Q: The target is a winged helix-turn-helix domain-containing protein from Aliarcobacter, possibly just one domain of it, and the binder is a nanobody.

Target: MKSKRSKSQKAQIKEWLEDGLEIDFWKAVEYFKCRSLPQRVEELRKEGLKIKTKYEDGTRCATYYLEKEANAK

Starting design: QVQLQESGGGLVQPGGSLRLSCAASGLTISDYTVSWYRQAPGKERELVATTGYSGRSIQYADSVKGRFTISRDNAKNTVSLQMNSLKPEDTAVYYCNLYRVSDDYDEDYWGQGTQVTVSS

In silico complex, binder last:
């Protein structure tokens, strides 16, 4: 029987953020079938990712993002 | 100096296809997220598609999913938007946007826009 390997929701969200994209609850559900985005973000923060939180005008839904290091010389 | 040059717009019949291109000079596009936005007369500018630094992470507006494909060509320092199954409601000026956030500042660059007209 062949084993299947797939990326975890955490790994997929990590790649998304490291690729410069933002994520909120609705995107996490839509793209990764993840209904526990705050928990995944907390796990990633504990691993050392400097994930920021913002709230867009007119929304109560948190949006998470990483800043790109500006010092790539 | 940074320049973004969009191209590929035009007049097309419903159901047709167009391919937009955004050529960047003065920077390396792999350092930025690249988005296409569009704005129709009398409407707010809306996000169409975004591709991340590597090109592996991509998001689309619901209205274009399955019809539009964003892609990068790092060798040519360009980003493209393939638009298939075009509808009259896709009529707009399309803008290329390069963006990144760092600890101390944001970089946000826009092209001049290219007109897409889908006439019924």

How does the nanobody sit?

A: All structures and outcomes here are computed, with no experimental check. Numbering runs sequentially along each chain, without an antibody scheme. The binder's CDR2 hydrogen-bonds to target D19 and packs on target W16 and Y31. CDR3 lies against target E67 and K68, while the framework reaches target E30.

Q: The first step is Y to L at binder position 53. The tyrosine packs on target D19, G20 and K68, and its backbone bonds to D19. Predicted gain, loss or no change?

A: A large loss, with no reliable pose. Leucine may be a poor replacement for the flat ring.

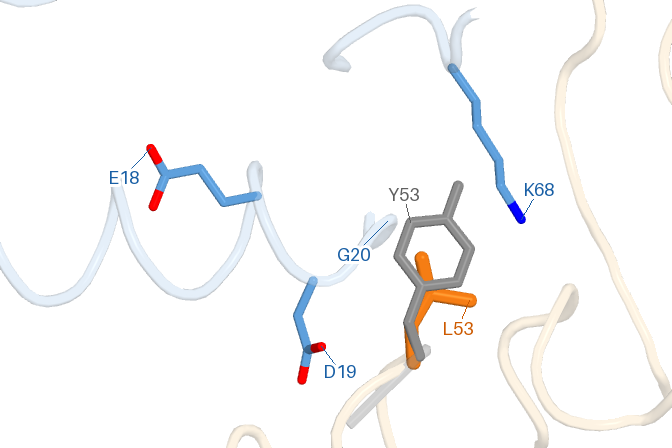
Y to L at 53 near target E18, D19, G20 and K68, with the old side chain gray, the new orange and target residues blue. Here and below, any dashes link polar atoms that lie close in one sampled model; only those that persist from model to model count as bonds in the text.

Q: Is R to L at position 100, which packs on target K68, expected to enhance or reduce affinity?

A: Expected to reduce it sharply, leaving the placement uncertain. This spot may need a longer or more polar side chain.

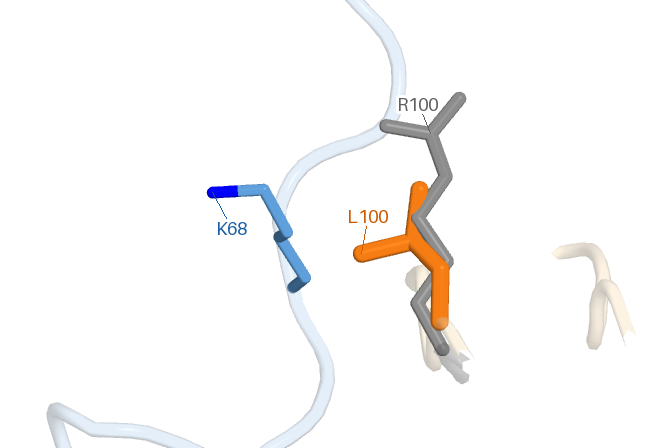
R to L at 100, overlaid on the earlier pose, near target K68.

Q: G52 grazes target D19 and L21. Tag the prediction for G to A at position 52: better, worse or tie.

A: Far worse, with no convincing pose. Even a methyl group may disturb the loop around D19.

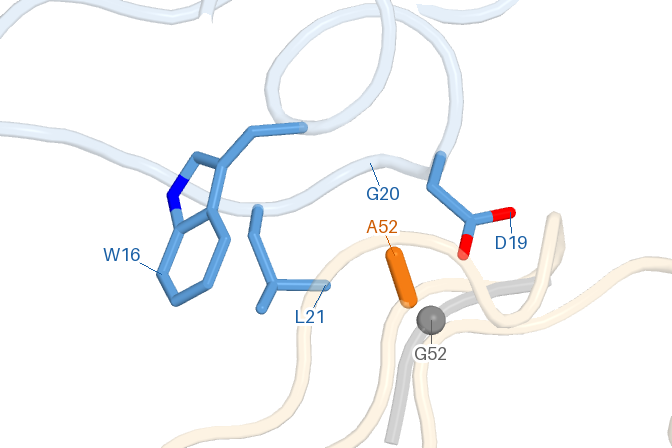
G to A at 52, overlaid on the earlier pose, near target W16, D19, G20 and L21.

Q: Take S to A at position 57 with V to H at 101. The serine bonds to target D19 and packs on W16, D19 and L21; the valine packs on target E67 and pairs backbones with K68. What's the predicted effect on binding?

A: Positive, and this becomes the working design. A57 keeps its backbone bond to D19. H101 keeps the pairing, bonds to target E22 and adds packing on target Y65, as a polar ring can. Binder R56 also gains a salt bridge to target E15. Neither substitution can be credited alone.

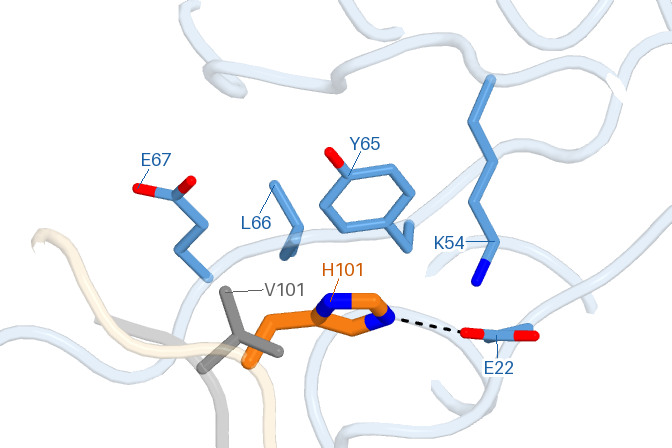
V to H at 101 near target E22, K54, Y65 and E67.

Q: Y99 only brushes target E22 and K54. With Y to K at position 99, is modelled binding better or worse than the working design's?

A: Better, so it is kept. The lysine makes no steady contact to explain this, though its charge may suit the nearby E22.

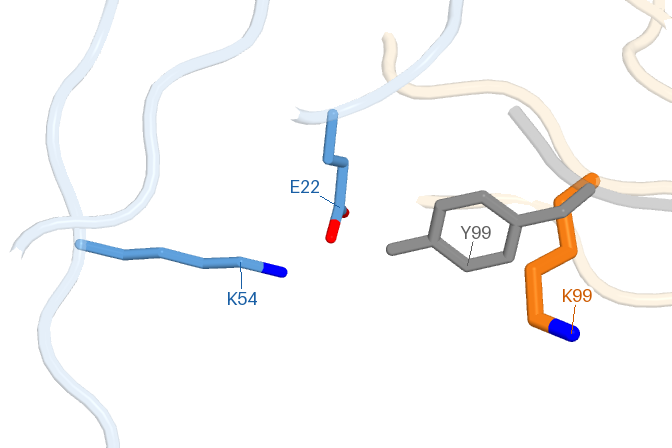
Y to K at 99 near target E22 and K54.

Q: Now Y to H at position 53, S to A at 54 and H to F at 101. The old residues touch the target's stretch around D19 and its E22, Y65, E67 and K68. Do we lose predicted affinity?

A: Yes, it falls steeply. H53 loses packing on target E18 and K68, A54 has no hydroxyl for D19, and F101 merely packs on E22. Any of these could contribute.

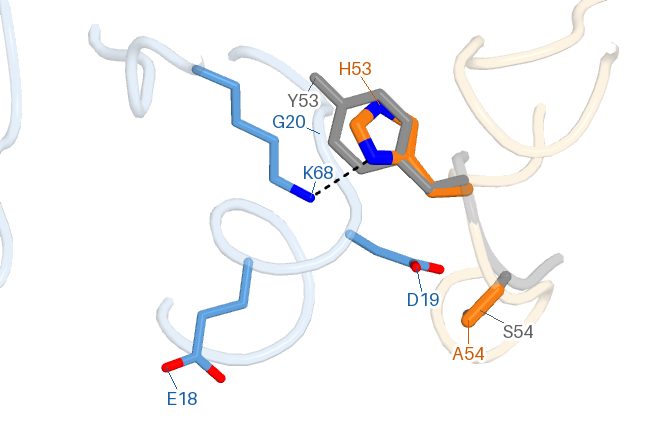
Y to H at 53 and S to A at 54 near target E18, D19, G20 and K68.

Q: Computed gain, loss or no change from G to K at position 52, which skims target D19 and L21?

A: A large loss, and no dependable pose. Any attraction to D19 is probably outweighed by crowding.

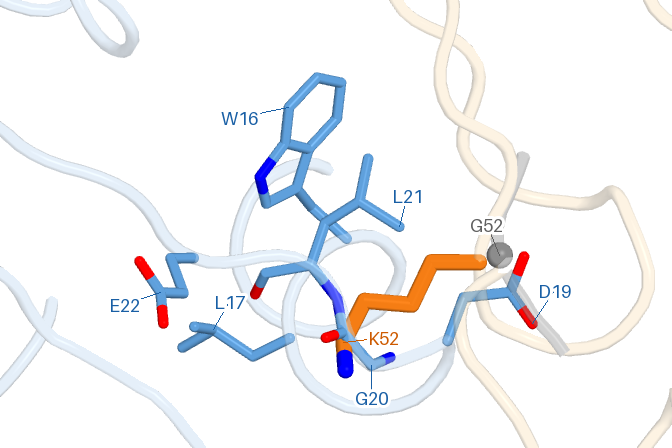
G to K at 52, overlaid on the earlier pose, near target D19, G20, L21 and E22.

Q: I58 lightly touches target W16, L21 and Y31. Should I to A at position 58 enhance or reduce affinity?

A: Expected to do neither, and it is not kept. Alanine still grazes W16 and Y31, although binder R56 and A57 lose their bonds to D19. The isoleucine seems to contribute little here.

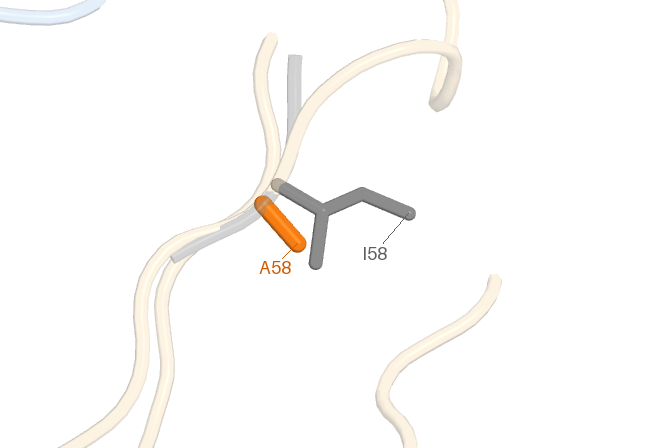
I to A at 58, with no target residue close enough to draw.

Q: Tag the prediction for Y to F at position 53 with D to S at 103. The tyrosine lies on target E18 to G20 and K68; the aspartate sits near the like-charged target E67.

A: A tie, so the working design stands. F53 retains most contacts, suggesting the ring matters more than the hydroxyl. S103 removes the repulsion but hardly reaches E67.

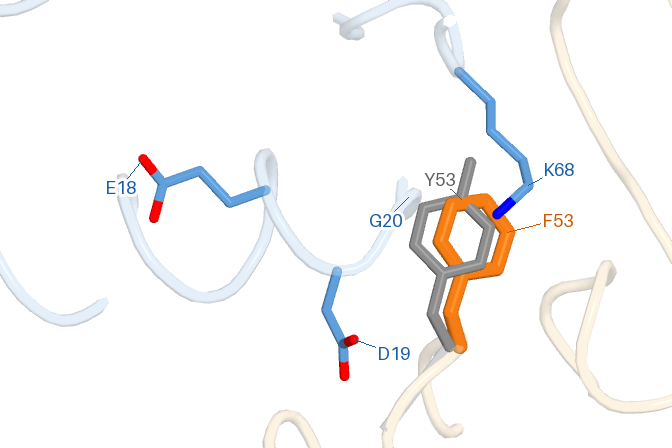
Y to F at 53 near target E18, D19, G20 and K68.

Q: What's the modelled effect of Y to R at position 53, on that same patch, with I to T at 58, which brushes target W16, L21 and Y31?

A: Negative. R53 bonds to the backbone of target E18 but stops packing on G20 and K68, and binder H101 loses its pairing with K68. T58 just grazes W16. The missing ring is the likelier cause.

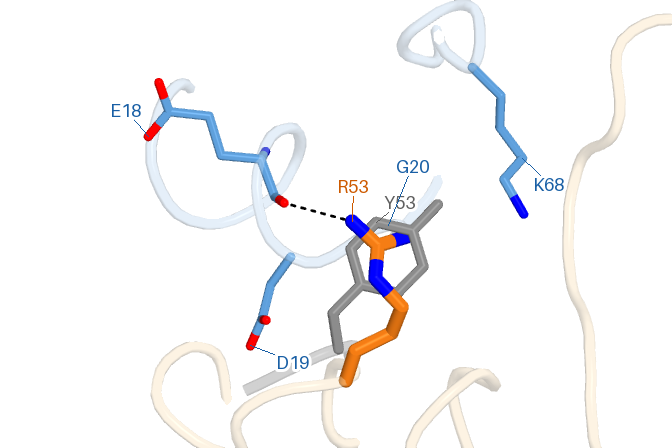
Y to R at 53 near target E18, D19, G20 and K68.

Q: Consider G to A at position 52 with S to D at 102. The glycine skims target D19 and L21, the serine target E67 and K68. Better or worse predicted binding?

A: Much worse, with no settled pose. A52 did this alone earlier, so we learn little about D102.

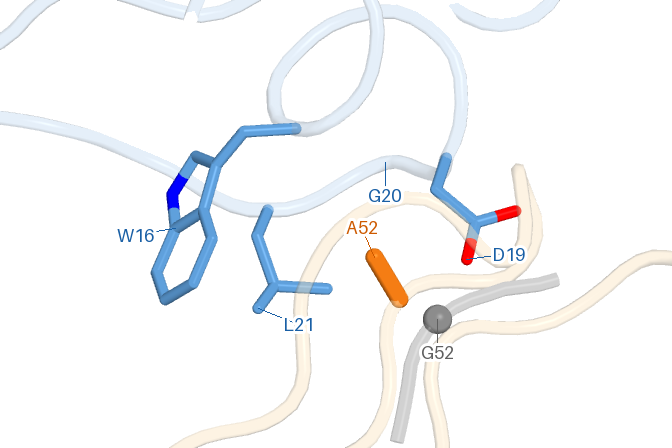
G to A at 52, overlaid on the earlier pose, near target W16, D19, G20 and L21.

Q: R56 forms a salt bridge with target E15 and a backbone bond to D19. With R to G at position 56, do we lose computed affinity?

A: Yes, it falls. The backbone bond survives, so the cost probably comes from losing the E15 contact or loosening the loop.

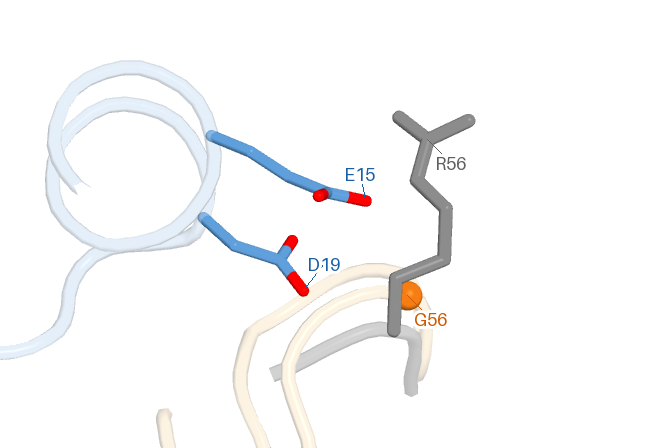
R to G at 56 near target E15 and D19.

Q: Next come T to P at position 50, R to Q at 100 and S to N at 102. The threonine packs on target L21, the arginine on K68, and the serine brushes E67 and K68. Predicted gain, loss or no change?

A: A gain, and all are carried forward. P50 packs on target W16 and Y31, aromatic partners that suit proline's ring. Q100 still packs on K68, now without a like charge, and N102 stays peripheral. Their separate shares are unknown.

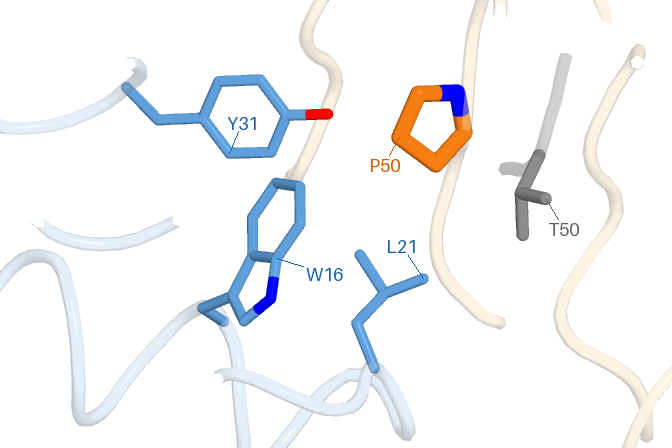
T to P at 50 near target W16, L21 and Y31.

Q: Binder D31 now forms a salt bridge with target K68, and I58 grazes target W16. Is D to S at position 31 with I to A at 58 expected to enhance or reduce affinity?

A: Expected to reduce it greatly. The pose shifts, S31 hardly reaches K68, and binder A57 leaves W16 and D19. Since A58 was neutral in an earlier design, the lost bridge is the stronger suspect.

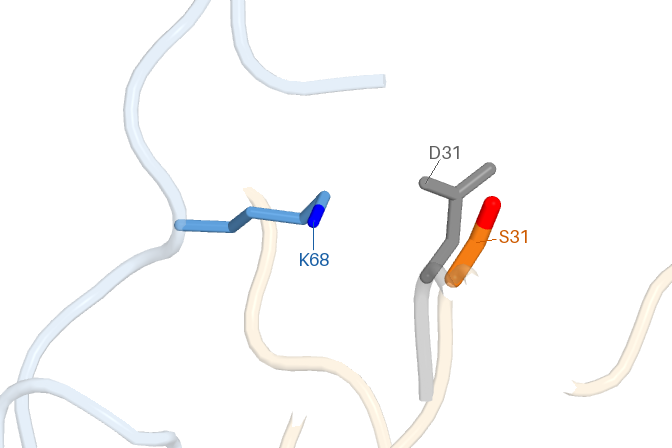
D to S at 31 near target K68.

Q: Tag the prediction for G to N at position 52, beside target D19 and L21.

A: Far worse, with no trustworthy pose. Asparagine can often adopt glycine-like backbone angles, so space may be the problem.

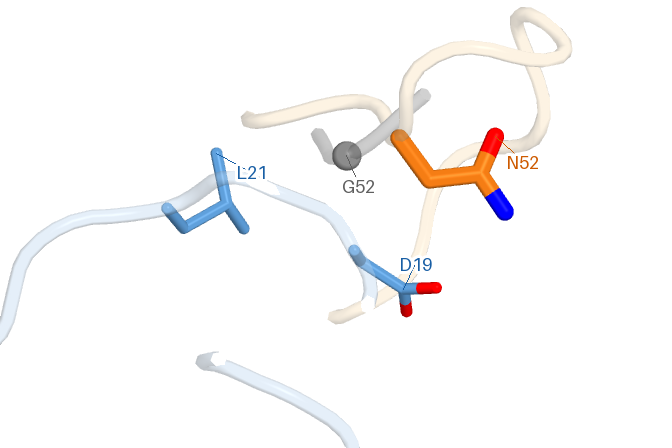
G to N at 52 near target D19 and L21.

Q: What's the predicted effect of D to E at position 31 with H to I at 101? The aspartate bridges to target K68; the histidine bonds to target E22 and packs on Y65 and E67.

A: Strongly negative, and the pose moves. E31 keeps the bridge, while I101 loses the E22 bond and E67 packing. That points toward the histidine, without isolating it.

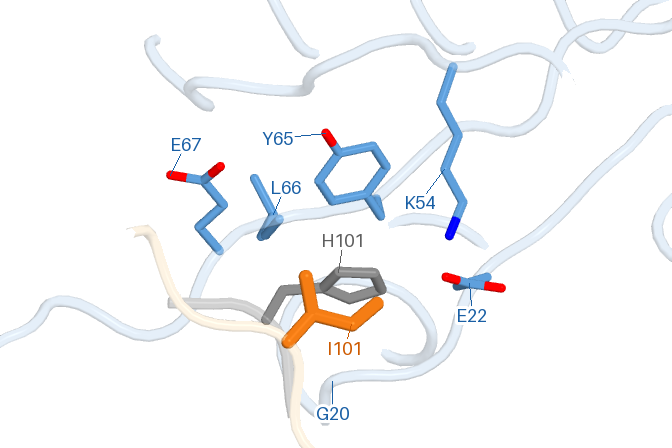
H to I at 101 near target E22, K54, Y65 and E67.

Q: Take I to T at position 58 with D to H at 103, which barely reach target W16 and E67 respectively. Better or worse modelled binding?

A: Better, and both join the working design. H103 hydrogen-bonds to E67, and binder G55 gains a backbone bond to D19. T58 still only grazes W16, so replacing an acid with a donor beside E67 is the plausible reason.

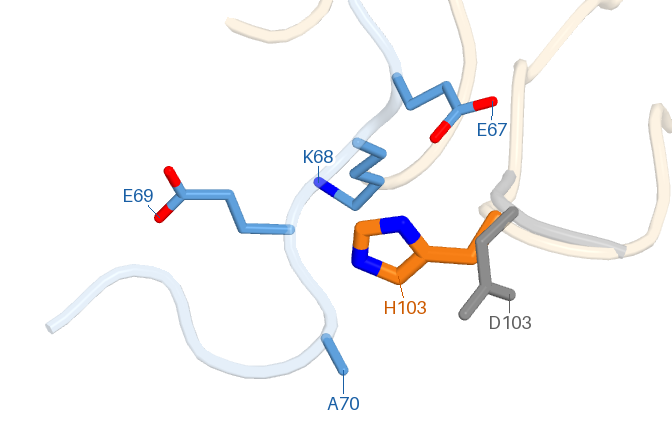
D to H at 103 near target E67 and K68.

Q: If we make G to A at position 52 in this design, where glycine still skims target D19 and L21, do we lose predicted affinity?

A: Yes, heavily. Alanine packs on both, but binder Y53, S54 and G55 each lose a backbone bond to D19. The methyl apparently pushes the loop out of position.

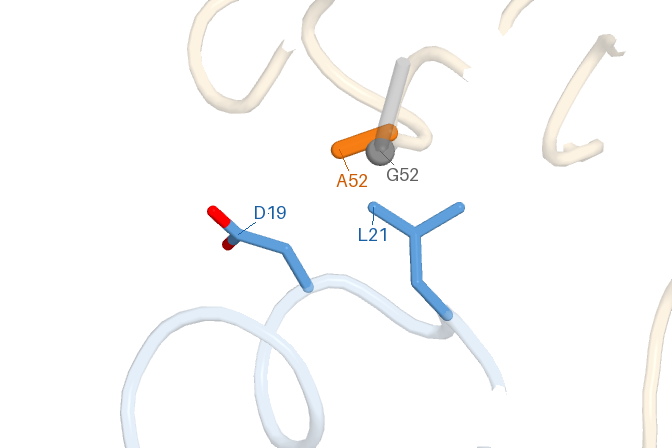
G to A at 52 near target D19 and L21.

Q: Computed gain, loss or no change from G to Y at position 52 with Y to R at 53? The glycine borders target D19 and L21; the tyrosine packs on D19, G20 and K68.

A: A large loss, with no credible pose. Crowding at 52 and losing the ring at 53 may both contribute.

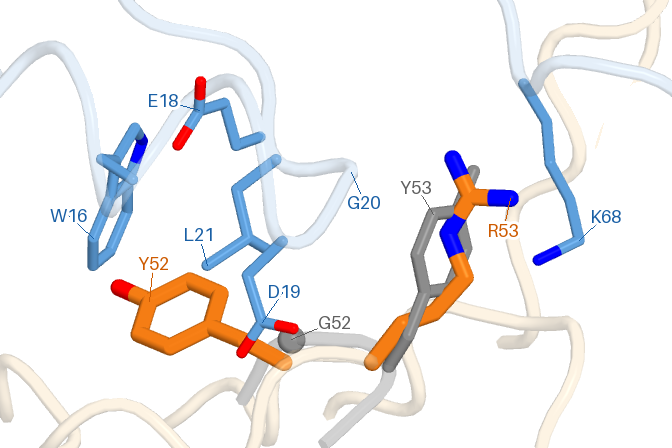
G to Y at 52 and Y to R at 53, overlaid on the earlier pose, near target D19, G20, L21 and K68.

Q: Which design comes out best overall?

A: The one carrying P50, A57, T58, K99, Q100, H101, N102 and H103. It is predicted to bind far better than the start, with a confidently modelled interface in which binder K99 now forms a salt bridge with target E22.

Final design: QVQLQESGGGLVQPGGSLRLSCAASGLTISDYTVSWYRQAPGKERELVAPTGYSGRATQYADSVKGRFTISRDNAKNTVSLQMNSLKPEDTAVYYCNLKQHNHDYDEDYWGQGTQVTVSS

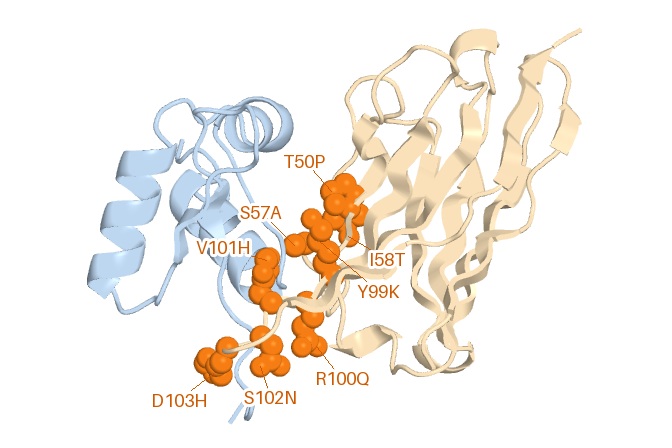
The final complex, target pale blue and binder pale orange, with side chains that differ from the start as orange spheres.

Q: What does this target want from a binder?

A: The predictions favor a CDR2 whose backbone, from 53 to 57, wraps target D19, with glycine at 52, tyrosine or phenylalanine at 53, and serine at 54 adding a hydrogen bond. Binder P50 and Q59 cover target W16 and Y31. In CDR3, they favor lysine at 99 and histidines at 101 and 103 facing the acidic target E22 and E67, with glutamine at 100 against K68, though several of these arrived in combination.

Binder D31 and R56 look worth keeping, even though their salt bridges are not among the final model's contacts. The predictions disfavor every side chain tried at 52, leucine at 53 or 100, glycine at 56 and, less certainly, trading H101 for a purely hydrophobic residue.